# Fitting a minibinder to the strands and loops of CWS01_01545

The surface this binder covers is a patch of beta strands, flanked by a helix and a loop rich in glycine and asparagine. It belongs to CWS01_01545, a UPF0738 protein from Bacillaceae.

Target sequence: MNKKLQIIKAELMEKELILSVDQSIPFDHIKAAGQMLVDSDDISFIYLLETDDQYVYLVIAKEYWSEIKESKELGVPVYISNGSEKIALEQFLEELDYLIQNIEGNGNYGEEMEKAVEAAFIQK

Starting minibinder, 65 residues: PERLRVEPYGKIQDEESRELYEAVSRFLDYIFDRFGDLISEELADKIEQHLDAIVMRNGLKIVRQ

Predicted starting complex, target first:
């Protein structure tokens, strides 16, 4: 099973969005894979991280979607941080845009996910 | 190990996702039908992880049966 990494807070700064994870997690062998997935069971996006021999799933739960929407509108880069290190999440905004467009009006992802994405990213 | 299957979260509405669903389904059926006795839990976990990374962009997921 995939190791999952939870966001504990999202802080939108003047030039960047910081997604904080548990400070005990070392970043030595983690890199951004540049790919995002959809988890319709948990109503979340997943950003793929790679370790030496497996994926780690950064879970982007619905509670953080407002900060992510704002970073997309401002065009600022997104990072994860453990408090002392940070990693840029390459292709984050591009992958998010692709998925939002794919989900809009698309039953593949399930009705609840479709409605949540429309409300958070597409409404108004 | 339990057999792996691909399932949609909802209705498959585009040809690309349908083709992906069918291709992954055929692969998993083939591998488990022919080699199920040889697949360890560890190998099944690896197959699941990598196929999820391929299919979850399209509203699909890998499940145990």
């Amino acid at each position: 099973m995939n190791k999952k990494l939870q966001i504990i807070k999202a802080e939108l700064m003047e030039k960047e969005l910081i997604l904080s994870v548990d400070q005990s997690i070392p970043f030595d062998h983690i890199k951004a894979a540049g790919q995002m997935l959809v988890d319709s069971d948990d109503i979340s996006f997943i950003y793929l991280l790679e370790t030496d021999d497996q994926y780690v799933y950064l879970v982007i739960a619905k509670e953080y979607w407002s900060e992510i929407k704002e970073s997309k509108e401002l065009g600022v880069p997104v990072y994860i941080s453990n408090g002392s290190e940070k990693i840029a999440l390459e292709q984050f905004l591009e992958e998010l845009d692709y998925l939002i467009q794919n989900i809009e009006g698309n039953g593949n992802y399930g009705e609840e996910m479709e409605k949540a994405v429309e409300a958070a990213f597409i409404q108004k | 190990p339990e057999r792996l299957r691909v399932e949609p979260y909802g209705k498959i509405q585009d040809e690309e996702s349908r083709e992906l669903y069918e291709a992954v389904s055929r692969f998993l059926d083939y591998i488990f039908d022919r080699f199920g006795d040889l697949i360890s839990e560890e190998l099944a976990d690896k197959i699941e992880q990598h196929l999820d990374a391929i299919v979850m962009r399209n509203g699909l997921k890998i499940v145990r049966q």

Structures and outcomes here are computed rather than measured, with each change's effect inferred from a predicted interface. Every round modifies the baseline, meaning the best design so far, and is compared with it. Changes always refer to the binder.

## The binder's loops and second helix

Q: Does combining Y9T, K11R and R57S strengthen the binder's hold?

A: No, predicted binding is far weaker. Originally, binder Y9 rests against target D39, S40, D41 and Y109, K11 makes backbone hydrogen bonds to target G107 and N108, and R57 forms a salt bridge with target E95. The variant has no reliable placement, so its contacts cannot be read.

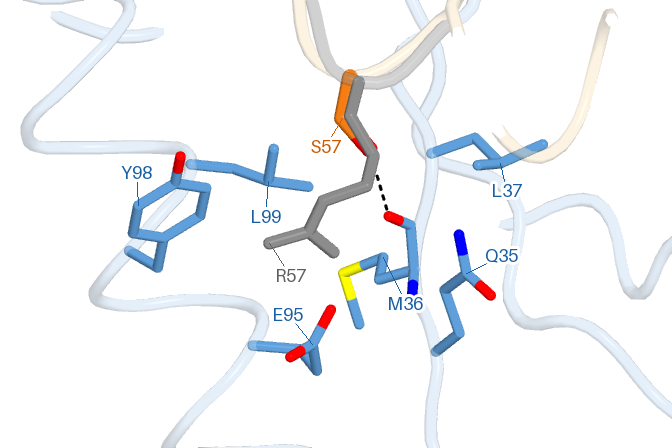
R57S near target Q35, E95 and Y98, with the old side chain gray, the new one orange and target residues blue. In every panel, a dashed line is a polar contact in that particular model; the description keeps to bonds found in a majority of the models.

Q: True or false: I12D would outperform the baseline.

A: False, the two are predicted to tie, and the baseline stays. The loop isoleucine only grazes target N108. Aspartate gains a backbone hydrogen bond there, but binder K11 loses its bonds to target G107 and N108, perhaps an even trade.

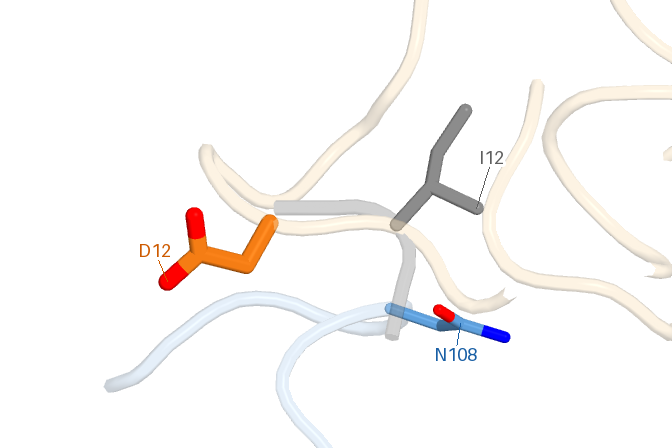
I12D beside target N108.

Q: What happens to binding with Q49E?

A: It is predicted to improve, and Q49E joins the baseline. From the second helix, both side chains lie against target Q54 and Y55 and hydrogen-bond to the latter's backbone. Glutamate gives up contact with target N2 and finds no salt bridge, so the contacts leave this gain unexplained.

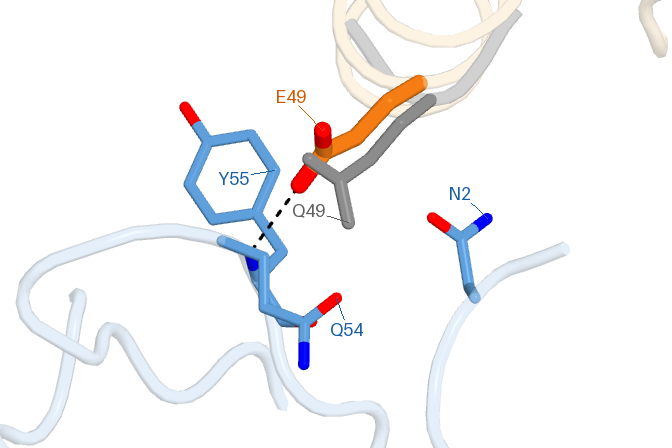
Q49E with target N2, Q54 and Y55.

Q: Gain, loss or no change from Y9M with M56L?

A: A predicted loss. Methionine at 9 touches target V38, S40 and Y109 but misses D39 and D41. Leucine at 56, in the second helix, keeps the backbone bond to target V38 while exchanging target D39 for Y57. Both retreat from acidic target residues, and either could be responsible.

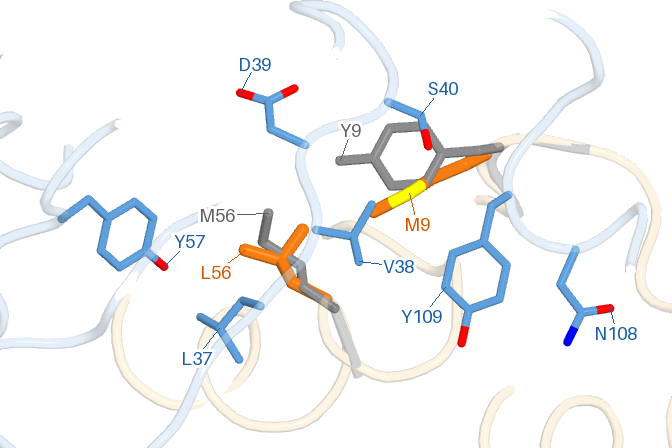
Y9M and M56L among target L37, V38, D39, S40, Y57 and Y109.

## Around the target's loops

Q: Do G10F and D14G together tighten the hold?

A: No, modelled binding is much weaker. Binder G10 and D14 both hydrogen-bond to target N108. Phenylalanine leans on target G110 instead, the new glycine makes no lasting contact, and binder K11 loses its backbone bonds. Glycine allows unusual backbone angles, so moving it may reshape the loop.

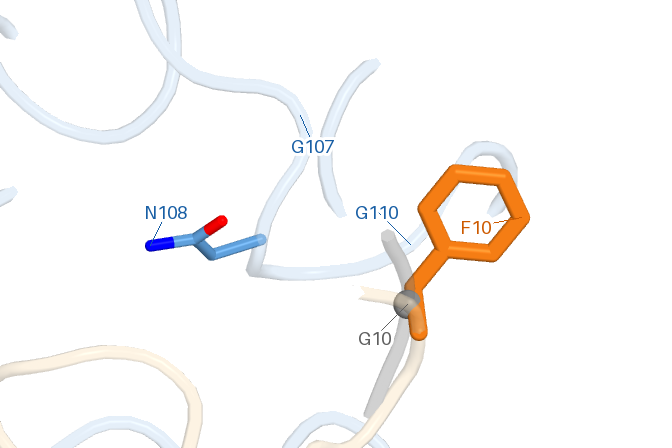
G10F near target G107, N108 and G110.

Q: True or false: Y9T alone would beat the baseline.

A: False, it is expected to underperform. Threonine keeps target S40 and Y109 but loses D39 and D41. Like methionine, it probably cannot cover as much of this patch as tyrosine's broad ring.

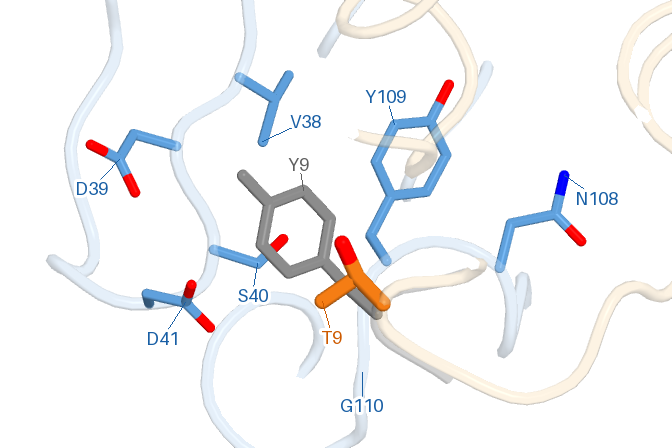
Y9T with target D39, S40, D41 and Y109.

Q: How does binding respond to D52E plus N58R?

A: It improves in the prediction, and both are kept. In the second helix, aspartate hardly reaches the target, whereas glutamate forms a salt bridge with target K3 and a hydrogen bond with target Y57. In the following loop, position 58 trades a backbone bond to target N108 for arginine's hydrogen bond to target Y98. Extra reach may help at either site.

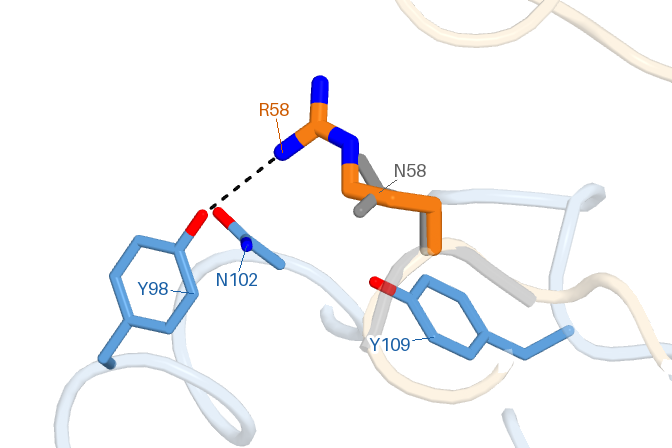
N58R beside target Y98, N102 and Y109.

Q: Gain, loss or no change from D14N, S17F and K46R?

A: A computed loss. Binder D14 and, from the first helix, S17 hydrogen-bond to target N108, while K46 bonds to target D53's backbone. All these bonds disappear. Phenylalanine settles against target N108 and Y109, apparently without making up for them.

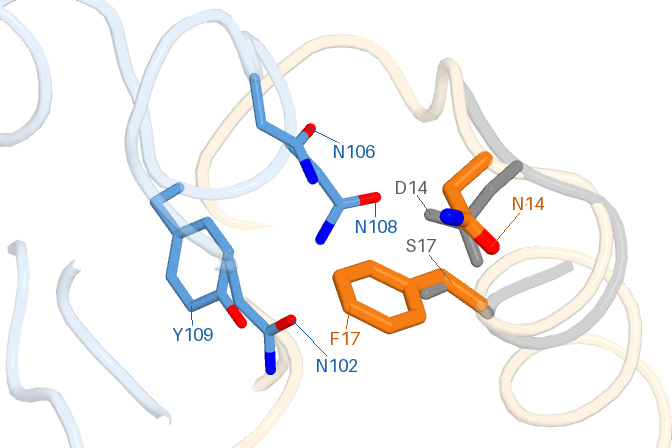
S17F and D14N near target N106, N108 and Y109.

## The target's strands and N108 loop

Q: Do P8A, K11P and A53V strengthen the grip?

A: Yes, predicted binding is stronger, and all three enter the baseline. Alanine at 8 meets target N108, where proline had no consistent partner. Proline at 11 keeps the backbone bonds and nestles against target G107, possibly stiffening the loop. Valine at 53 gives up a backbone bond to target Q35 but extends alanine's contact with target Y55 to L48 and Y57, a natural setting for a hydrophobic side chain. Binder Y9 also gains hydrogen bonds to target D41 and N108. The credit cannot be divided.

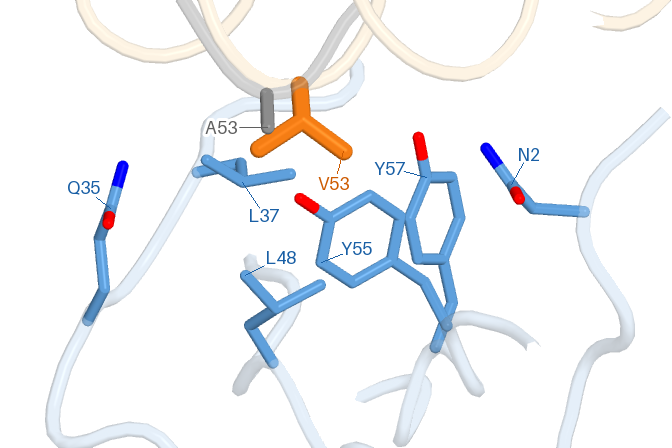
A53V facing target L48, Y55 and Y57.

Q: True or false: E52P would outdo the baseline.

A: False, it is predicted to fall short. Glutamate lies along target Y57 and hydrogen-bonds to it, while proline only brushes it. Proline also lacks the backbone NH that holds a helix together, which may add to the cost.

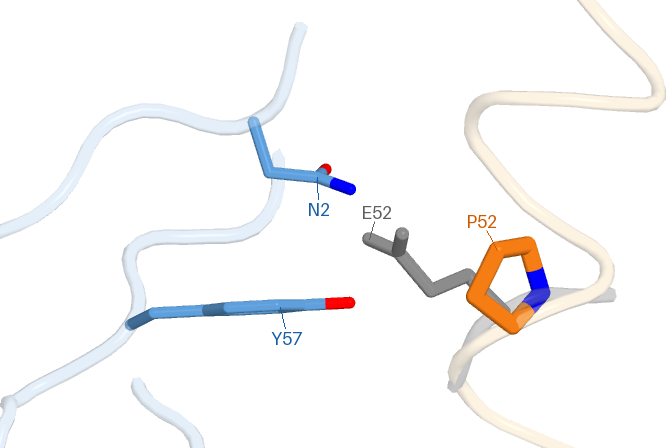
E52P near target N2 and Y57.

Q: What happens with G10A, E49Q and Q65E?

A: Binding is expected to deteriorate. Alanine loses glycine's backbone bond to target G107. Binder E49 by now engages target M1 and N2, and glutamine swings over to target Y55 and Y57. Position 65 stays clear of the target. The result fits preferences for G10 and E49 without isolating either.

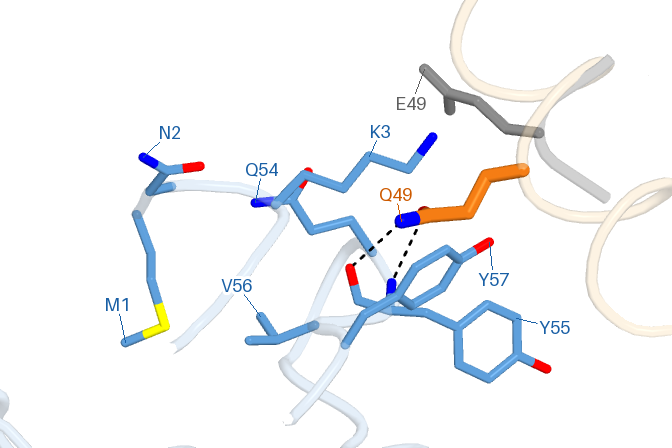
E49Q among target M1, N2, Y55 and Y57.

Q: Gain, loss or no change from G59Q, L60V and K61S?

A: A large predicted loss. The binder's loop residues G59 and L60 only skim target N108, while K61, on the following strand, forms a salt bridge with target D41. Serine cannot supply that charge, and replacing glycine may strain the turn, but the variant's position is too uncertain to tell.

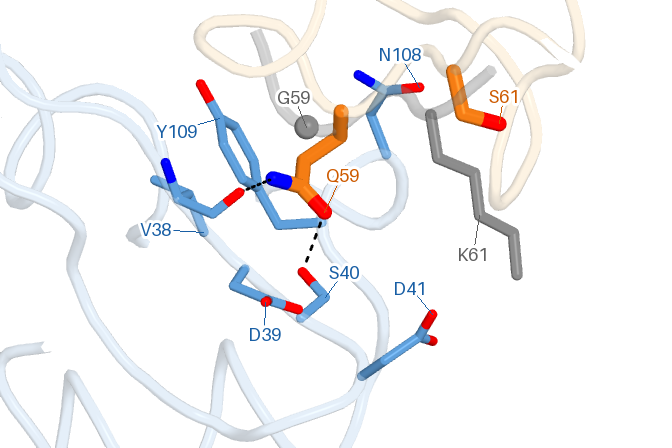
G59Q and K61S near target D41, N108 and Y109.

## Beside the target's G107 and N108

Q: Does I12P strengthen binding?

A: No, it weakens in the model. In this baseline, isoleucine sits snugly against target N108. Proline makes only glancing contact, and binder A8, G10 and P11 each lose a contact, suggesting that the whole loop shifts.

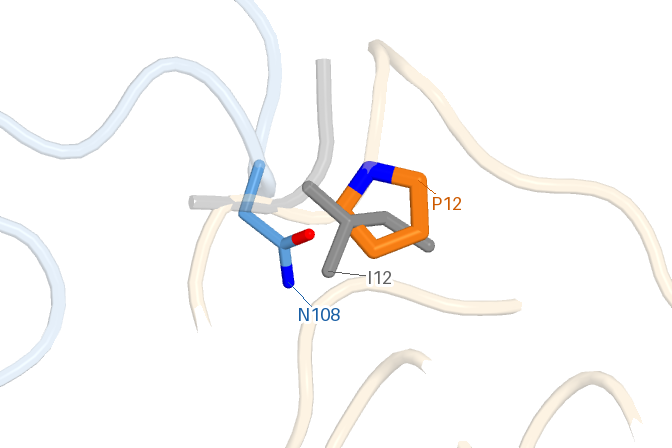
I12P beside target N108.

Q: True or false: A8Q, Y9T and R57Y together would surpass the baseline.

A: False, predicted binding is far worse. The changes remove alanine's fit against target N108, tyrosine's hydrogen bond to target D41 and arginine's salt bridge to target E95. No trustworthy arrangement emerges. Both variants replacing Y9 and R57 together fare this badly, though R57 is never changed alone.

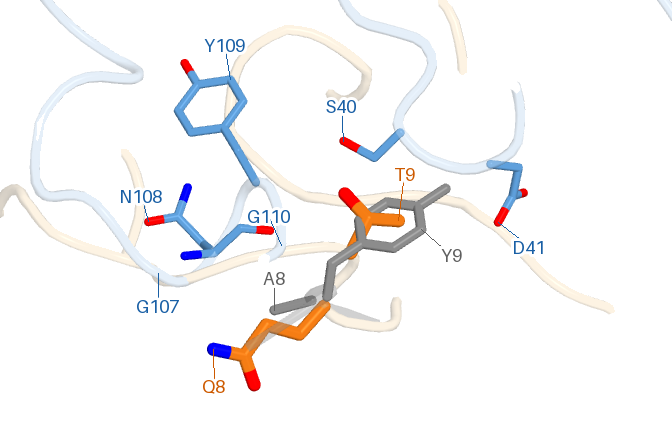
Y9T and A8Q near target S40, D41, N108 and Y109, with the variant laid onto the earlier design's pose.

Q: What does I12S do to binding?

A: It lowers predicted binding. Serine scarcely meets target N108, and binder A8 and P11 lose contacts with the same target loop. Aspartate was tolerated when I12 only grazed the target, so isoleucine may matter mainly once the loop sits closer.

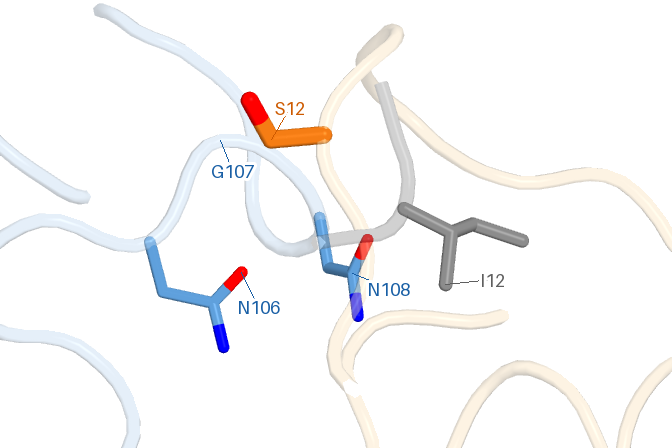
I12S with target N106, G107 and N108.

Q: Gain, loss or no change from P11E with K61N?

A: A modelled loss. Glutamate keeps the backbone bond to target N108 but loses proline's hold on target G107. Uncharged asparagine cannot reproduce lysine's salt bridge to target D41. New hydrogen bonds to target N108 from binder G10, Q13 and D14 apparently do not compensate.

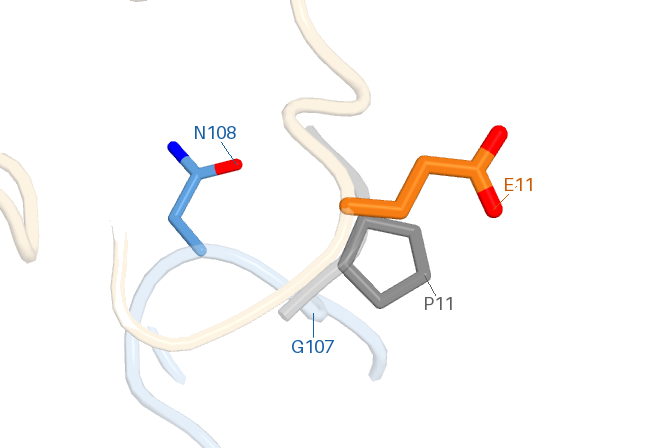
P11E next to target G107 and N108.

## What this surface asks for

The best design comes from round nine and carries P8A, K11P, Q49E, D52E, A53V and N58R. It is predicted to bind far better than the start, with a confidently modelled interface.

Final sequence: PERLRVEAYGPIQDEESRELYEAVSRFLDYIFDRFGDLISEELADKIEEHLEVIVMRRGLKIVRQ

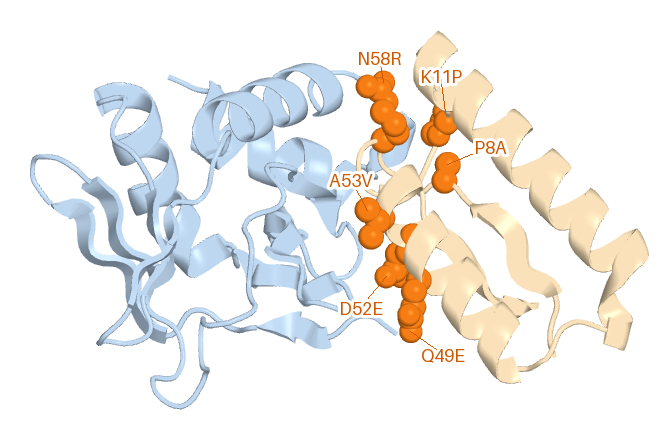
The final complex, with the target pale blue, the binder pale orange and side chains that differ from the start as orange spheres.

The predictions favor a binder loop fitted closely to target G107 and N108, with a small A8, backbone bonds from G10 and P11, and a bulky I12. Binder Y9 offers an aromatic ring to target S40, D41 and Y109.

On the second helix, they favor glutamate at 49 near the target's N-terminus, glutamate at 52 reaching target Y57, and a compact hydrophobic residue at 53 against target L48, Y55 and Y57. Binder M56 adds a backbone bond to target V38. Beyond it, long basic side chains pair with the target: R57 with E95, R58 with Y98 and K61 with D41.

Single changes give the clearest evidence, supporting E49 and warning against threonine at 9, proline at 52, and proline or serine at 12 in the close-fitting loop. Replacing G10 or removing the charge at 57 or 61 also looks unfavorable in the predictions, though only in combination with other changes.